# Editing a minibinder against an Arthrobacter RimI-like enzyme

The target is a ribosomal protein S18 acetylase RimI-like enzyme from Arthrobacter.

Target sequence: MHSQISVRPALPEDYDAVARITMASYVTAGYYGSPDHPYLQKLRDVAGRARHADVFVAERDGRVIGSVTSAKAGGDFSDIGFPDELEMRTLVVDPEVQRSGAGRALVQAVVDQARSMEGINAVSLTTGATWESANALYAKTGFEREPERDWFVPGTDIKLFVYRQDVRQP

Starting binder sequence: QEENRPLTPEEREKLLSDLRQMAEALKRIFKAHGFGEAAEEWADEQYDWISNANPTDAELRALDKEFISILEILGPH

Predicted starting complex, target first:
């Protein structure tokens, strides 16, 4: 199938679809026992997230197939962002729509958003050091590792990689 | 309205239960990805602290925020 993917800001009518894709992604991973797990239920509050961060959707054939969130530093949805960075997080793609280019399109939308914002010089993000698909995506989409900013899940030796892409134009 | 107000007893019990369930999920994630015994032990220590240390409401809310961040960072890929 040769369908085009478009990315746009989420509207309230998209929030149920974003919640369903997010839940499906985490349930497919298999660690939570059921979709009723209370921390998966917290991910359903897309409206709450959208009040404090920017949410984007990827569409194909009139259907939402993915989502990503971006946030400025200093709020509840930024863990590592400097004041001049836009932090990207909660990148999910419908597990039935793998290798569609949706992830790349969502990443590009956040980069484009950052370019349009005064006072923002870069996009930053955190991902697990051993998450091969995520690390490959960010390397392919123009992000570079910032090893000096790497951090750990508190109390563990699970390393989290920080990536950054400068969005300033020469 | 305010995130630093005292929890009602019912809210507190719900939060304790939710935090324990997440600690259990984290242990499974850490084991499945081979993050090592120290990571699994950390998850067990969170479960024990939640259950036995009688944390303050503020400490429970802080752990809840941390667990949400971990959930989103260590999500499916």
């Amino acid at each position: 199938m040769h369908s085009q993917i478009s990315v746009r800001p989420a509207l309230p009518e998209d929030y149920d679809a974003v919640a369903r894709i997010t839940m499906a992604s985490y349930v497919t991973a298999g660690y939570y026992g059921s979709p009723d797990h209370p921390y998966l239920q917290k991910l359903r509050d897309v409206a709450g997230r959208a009040r404090h961060a920017d949410v984007f959707v990827a569409e194909r054939d009139g259907r939402v197939i993915g989502s990503v969130t971006s946030a400025k530093a200093g709020g509840d949805f930024s863990d590592i962002g400097f004041p001049d960075e836009l932090e990207m997080r909660t990148l999910v793609v419908d597990p039935e729509v793998q290798r569609s280019g949706a992830g790349r399109a969502l990443v590009q939308a956040v980069v484009d958003q950052a370019r349009s914002m005064e006072g923002i010089n870069a996009v930053s993000l955190t991902t697990g050091a051993t998450w091969e698909s995520a690390n490959a995506l960010y390397a392919k989409t123009g992000f570079e590792r910032e090893p000096e900013r790497d951090w750990f899940v508190p109390g563990t030796d699970i390393k989290l990689f920080v990536y950054r892409q400068d969005v300033r134009q020469p | 309205q305010e995130e630093n107000r005292p929890l009602t007893p019912e809210e507190r019990e719900k939060l304790l239960s939710d935090l324990r369930q997440m600690a259990e999920a984290l242990k499974r994630i850490f084991k499945a990805h081979g993050f090592g015994e120290a990571a699994e032990e950390w998850a067990d220590e969170q479960y024990d602290w939640i259950s036995n240390a009688n944390p303050t409401d503020a400490e429970l809310r802080a752990l809840d925020k941390e667990f949400i961040s971990i959930l989103e960072i260590l999500g499916p890929h």

All structures and binding changes here are computational predictions, not experimental observations.

## Helix 1 and the binder's C-terminal end

Step 1 is A25Y, and predicted binding strength seems lower than for the starting sequence. Binder Ala25, in helix 1, rests against target Tyr32. The tyrosine cannot be placed reliably, so a lack of room for its ring is only a possible explanation. The start remains the parent sequence.

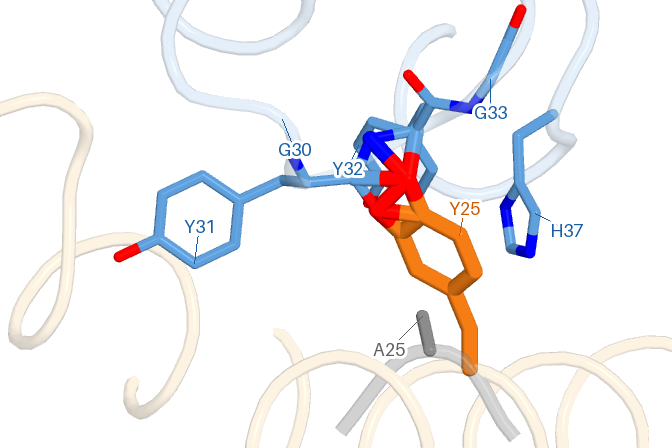
A25Y near target Tyr31, Tyr32 and His37, with the old side chain in gray, the new one in orange and target residues in blue. Here and below, any dashes link polar atoms that lie close in one sampled model; the text goes by what most predictions agree on, which may be fewer bonds.

Step 2 is L74F, and with this edit the parent sequence is predicted to be far outperformed. Binder Leu74, at the end of helix 3, touches target Trp131. Phenylalanine keeps that contact and reaches target Val153 and Leu160, while binder His77 picks up target Ser133. The larger ring probably fills this hydrophobic patch more completely. L74F is carried forward.

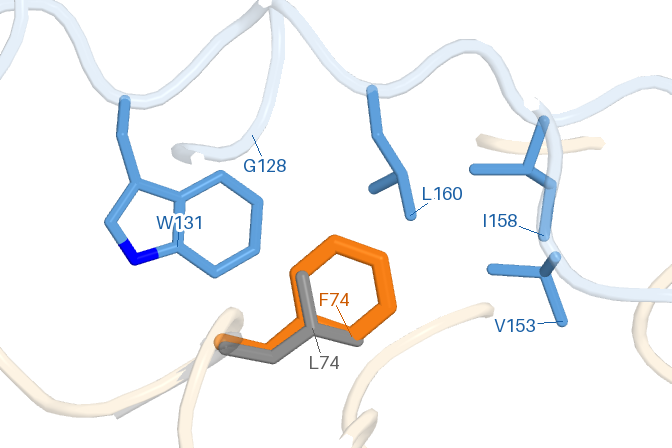
L74F among target Trp131, Val153, Ile158 and Leu160.

Step 3 repeats A25Y, now alongside Phe74, and the model suggests that it leaves affinity far lower than before. Again a compact contact with target Tyr32 gives way to a ring whose position is uncertain. Tyrosine is disfavored in both backgrounds, and Ala25 stays.

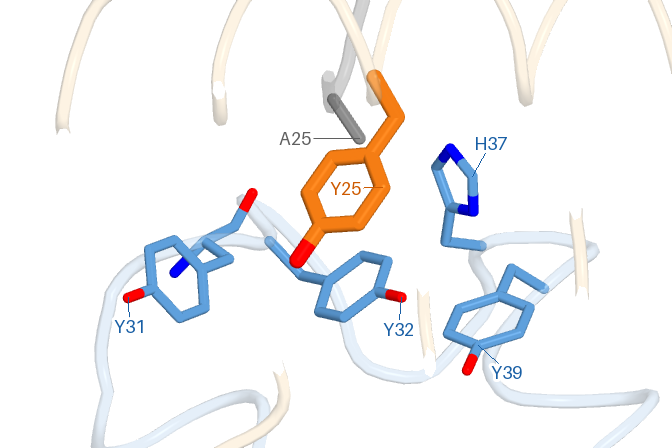
A25Y with target Tyr31, Tyr32, His37 and Tyr39.

In step 4, the L71Y variant loses predicted affinity. Both leucine and tyrosine at this helix 3 position lie against target Tyr32 and Tyr39, but the surroundings shift. For example, binder Met22 gains target Lys42, while binder Gln21 and Phe35 lose their packing with target His37 and Trp131, respectively. The bulkier ring may change how the helices sit. Leu71 is retained.

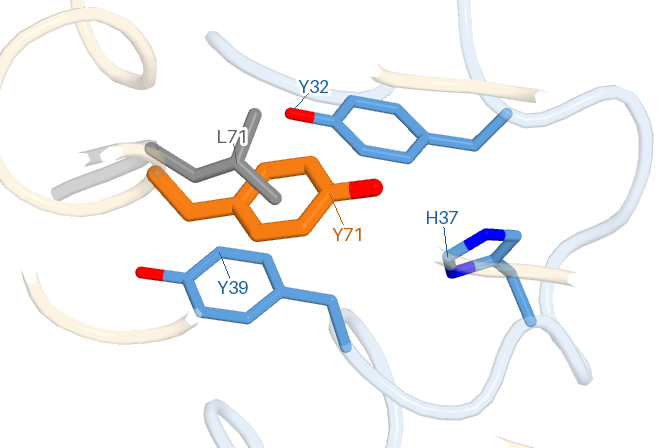
L71Y beside target Tyr32, His37 and Tyr39.

Step 5 is P76L, which is predicted to bind far worse than the parent sequence. Pro76, in the binder's tail, sits against target Ser25 and Tyr26. Leucine keeps these partners and adds target Val92, yet losses elsewhere include the hydrogen bond from binder His33 to target Tyr31. Proline's restricted backbone may matter more than extra hydrophobic reach, and the edit is dropped.

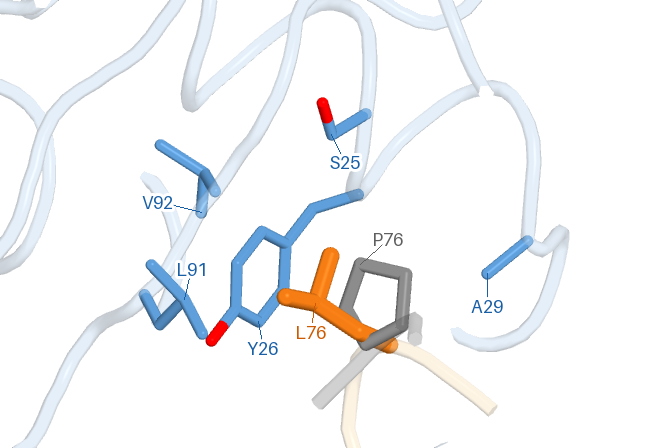
P76L with target Ser25, Tyr26 and Val92.

## Aromatic and acidic side chains on the helices

Step 6 is F30W, and computed binding strength seems about level with the parent sequence. Binder Phe30, in helix 1, contacts target Ile158. Tryptophan also reaches target Val153, while binder His77 loses target Ser133. The larger ring appears to fit without a net benefit, so Phe30 stays.

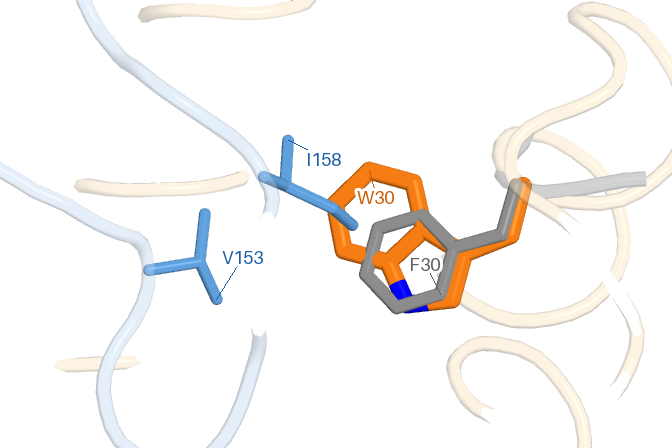
F30W next to target Val153 and Ile158.

Step 7 is E72D, an edit expected to outperform the parent sequence in binding. Binder Glu72, in helix 3, forms a salt bridge with target Arg89 and hydrogen bonds with target Thr90. Aspartate, a methylene shorter, gives up Thr90 but keeps the salt bridge and a backbone hydrogen bond to target Tyr39. It adds packing and a side-chain hydrogen bond with that tyrosine, and binder His33 gains a hydrogen bond to target Thr130. The shorter acid may be better placed to engage Arg89 and Tyr39 together. E72D joins the parent sequence.

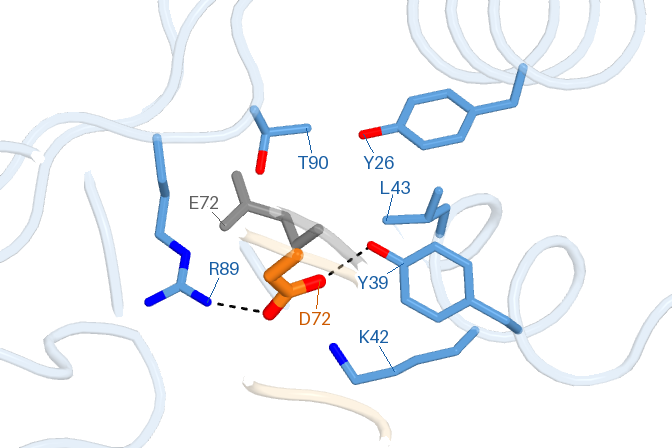
E72D with target Tyr39, Arg89 and Thr90.

Step 8 is W42L, and the model leaves affinity about where it was. Binder Trp42, in helix 2, hydrogen bonds to the backbone of target Pro154 and lies along Gly155 and Thr156 of the same loop. Leucine retains only Gly155. New contacts, including binder Ile70 with target Trp151 and binder His77 with target Trp131, may compensate, or the loop contacts may contribute little. The parent sequence keeps Trp42.

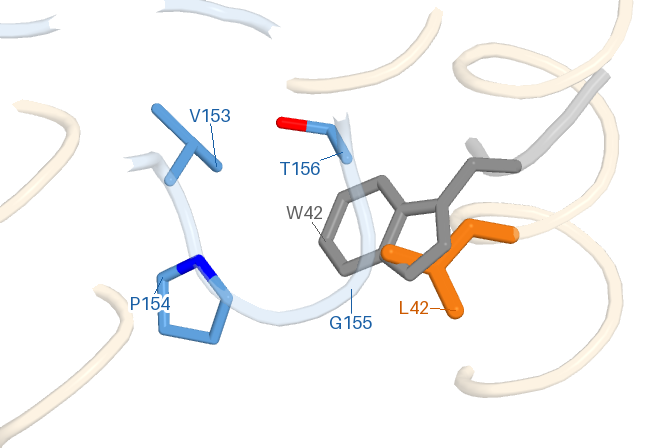
W42L beside target Val153, Pro154, Gly155 and Thr156.

## Contacts with the target's tyrosines

In step 9, the L71M variant suffers a large loss of predicted affinity. Binder Leu71 spans target Tyr32 and Tyr39, with a backbone hydrogen bond to the latter. Methionine keeps only the packing against Tyr39. Together with L71Y, this suggests that leucine's compact, branched shape suits the site better than a flexible chain or a large ring. Leu71 stays.

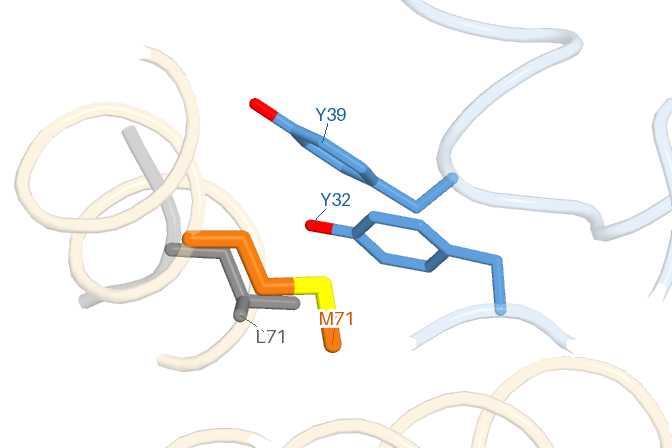
L71M with target Tyr32 and Tyr39.

Step 10 is P76F, and versus the parent sequence it binds far worse in the model. Phenylalanine leaves proline's site at target Ser25 and Tyr26, instead touching target Ala134 and making a backbone hydrogen bond to target Trp131. The tail seems to be rerouted, and its new contacts apparently do not replace the old arrangement. The edit is set aside.

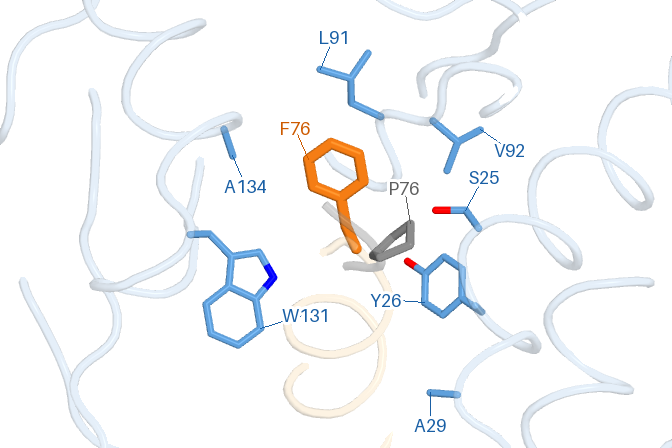
P76F with target Ser25, Tyr26, Trp131 and Ala134.

Step 11 is D72L, and modelled binding strength is far lower than for the parent sequence. Leucine preserves the packing and backbone hydrogen bond with target Tyr39, but cannot make aspartate's side-chain hydrogen bond or its salt bridge to target Arg89. Binder Gly75 also loses its backbone hydrogen bond to target Trp131. Since the two side chains are similarly branched, the missing carboxylate is the likely cause. Asp72 is retained.

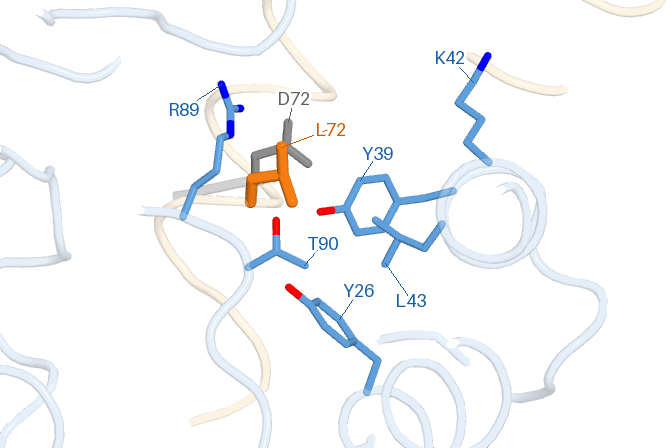
D72L near target Tyr39, Lys42 and Arg89.

Step 12 is P76I, and the parent sequence is expected to remain the better binder. Isoleucine touches target Ser25 and Tyr26 just as proline does, so the local partners do not explain the drop. Farther away, binder Ile29 loses target Trp131 and binder His33 loses target Thr130. Every hydrophobic replacement tried here fares worse, which is consistent with proline shaping the tail. Pro76 stays.

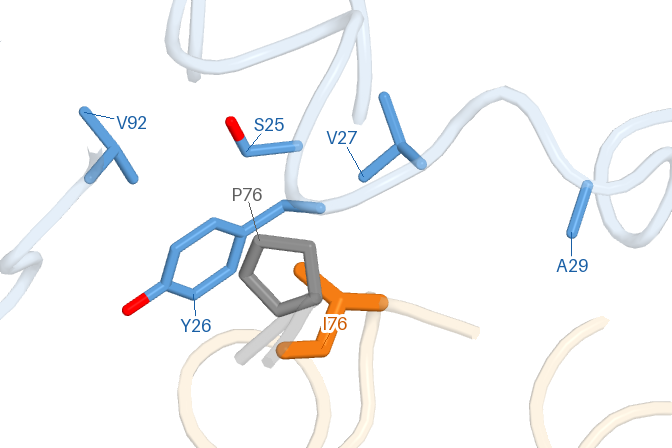
P76I beside target Ser25, Tyr26 and Ala29.

Step 13 is R28P, and the model puts affinity far lower than before. Binder Arg28 lies against target Tyr31 and hydrogen bonds to its backbone, whereas proline only grazes that residue. Proline also lacks the amide hydrogen needed within a helix, so it may distort helix 1 as well as removing the bond. The edit is not kept.

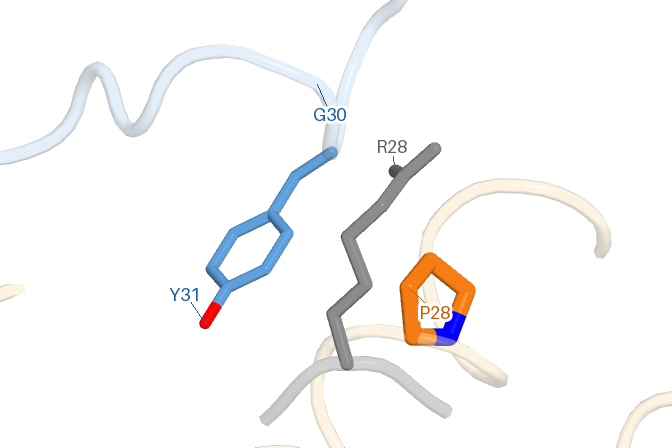
R28P with target Gly30 and Tyr31.

## Around target Trp131 and Trp151

In step 14, the F74Y variant loses computed affinity. Like binder Phe74, tyrosine contacts target Trp131 and Leu160. It trades target Val153 for Gly128 and Ile158, and hydrogen bonds to the backbone of target Ala129 and Lys159. Meanwhile, binder His33 loses its hydrogen bonds to target Tyr31 and Thr130. The new bonds may not repay those losses and the cost of taking a hydroxyl out of water. Phe74 stays.

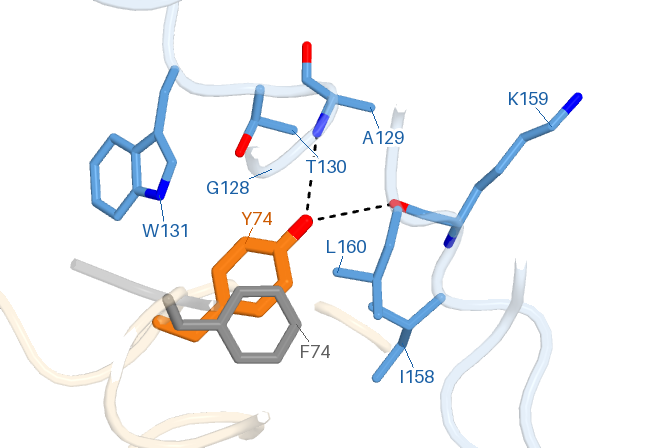
F74Y among target Ala129, Trp131, Ile158, Lys159 and Leu160.

Step 15 is I73A, which is predicted to bind better than the parent sequence. Binder Ile73, in helix 3, contacts target Thr126, Thr127, Trp151 and Leu160, and alanine keeps all but Thr127. Binder Ile70 gains target Trp151, and target Val153 now meets binder Trp42 instead of Phe74. The smaller side chain may let the helix settle more comfortably, even though binder Asp72 comes near the like charge of target Asp79. I73A is carried forward.

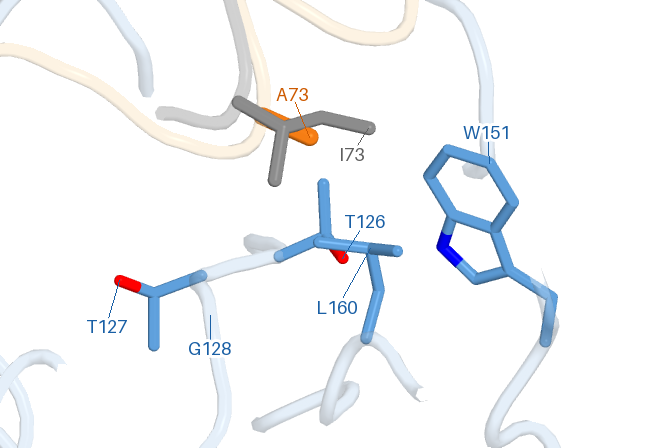
I73A with target Thr126, Thr127, Trp151 and Leu160.

Step 16 is S69H, and predicted binding strength seems roughly level with the parent sequence. Binder Ser69, in helix 3, hydrogen bonds to target Asp79. Histidine does too, and adds packing against target Asp79 and Trp151. However, binder Ile70 loses Trp151 and binder Ala73 loses target Thr126, so the changes may cancel. Ser69 is retained.

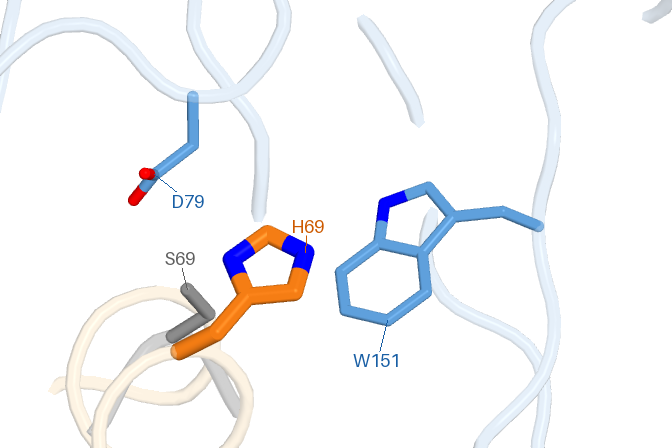
S69H beside target Asp79 and Trp151.

Step 17 is F35E, and with it the parent sequence is expected to be roughly matched as a binder. Binder Phe35, in the loop after helix 1, touches target Trp131 and Ile158. Glutamate keeps Ile158 and exchanges the aromatic contact for a hydrogen bond to target Thr130, while binder Ala73 loses target Thr126 and Leu160. The loop position seems to tolerate either chemistry, and Phe35 stays.

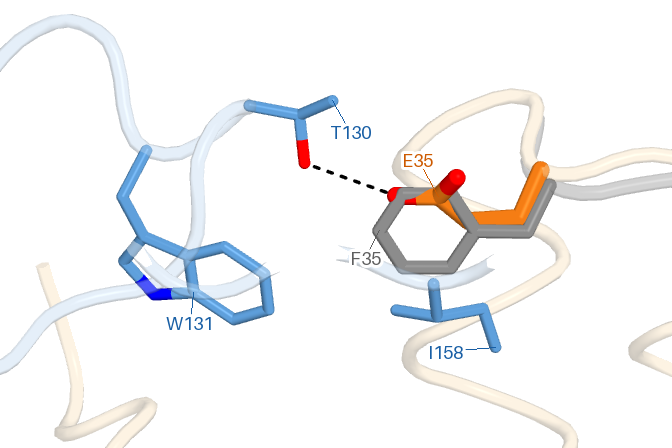
F35E near target Thr130, Trp131 and Ile158.

## The whole interface

The best design overall carries L74F, E72D and I73A. It is predicted to bind far better than the start, and its interface is modelled with confidence.

Final binder sequence: QEENRPLTPEEREKLLSDLRQMAEALKRIFKAHGFGEAAEEWADEQYDWISNANPTDAELRALDKEFISILDAFGPH

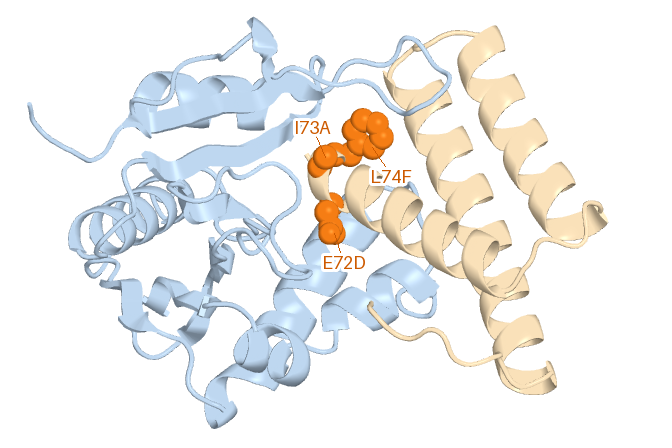
The final complex, with the target in pale blue, the binder in pale orange and the side chains that differ from the start as orange spheres.

The predictions favor a closely fitted end to binder helix 3. Position 71 prefers leucine against target Tyr32 and Tyr39, and position 72 a short acid that engages target Arg89 and Tyr39. Position 73 does better with a small side chain by target Trp151, and position 74 with a nonpolar aromatic ring against target Trp131 and Leu160.

Beyond that stretch, they favor keeping binder Pro76 at target Ser25 and Tyr26, a small Ala25 facing target Tyr32, and Arg28 bonded to the backbone of target Tyr31. Binder positions 30, 35, 42 and 69 each tolerate the one alternative tried.

The changes to avoid, by these predictions, are tyrosine at binder positions 25, 71 or 74, methionine at 71, a hydrophobic replacement for Asp72 or Pro76, and proline at 28 within helix 1.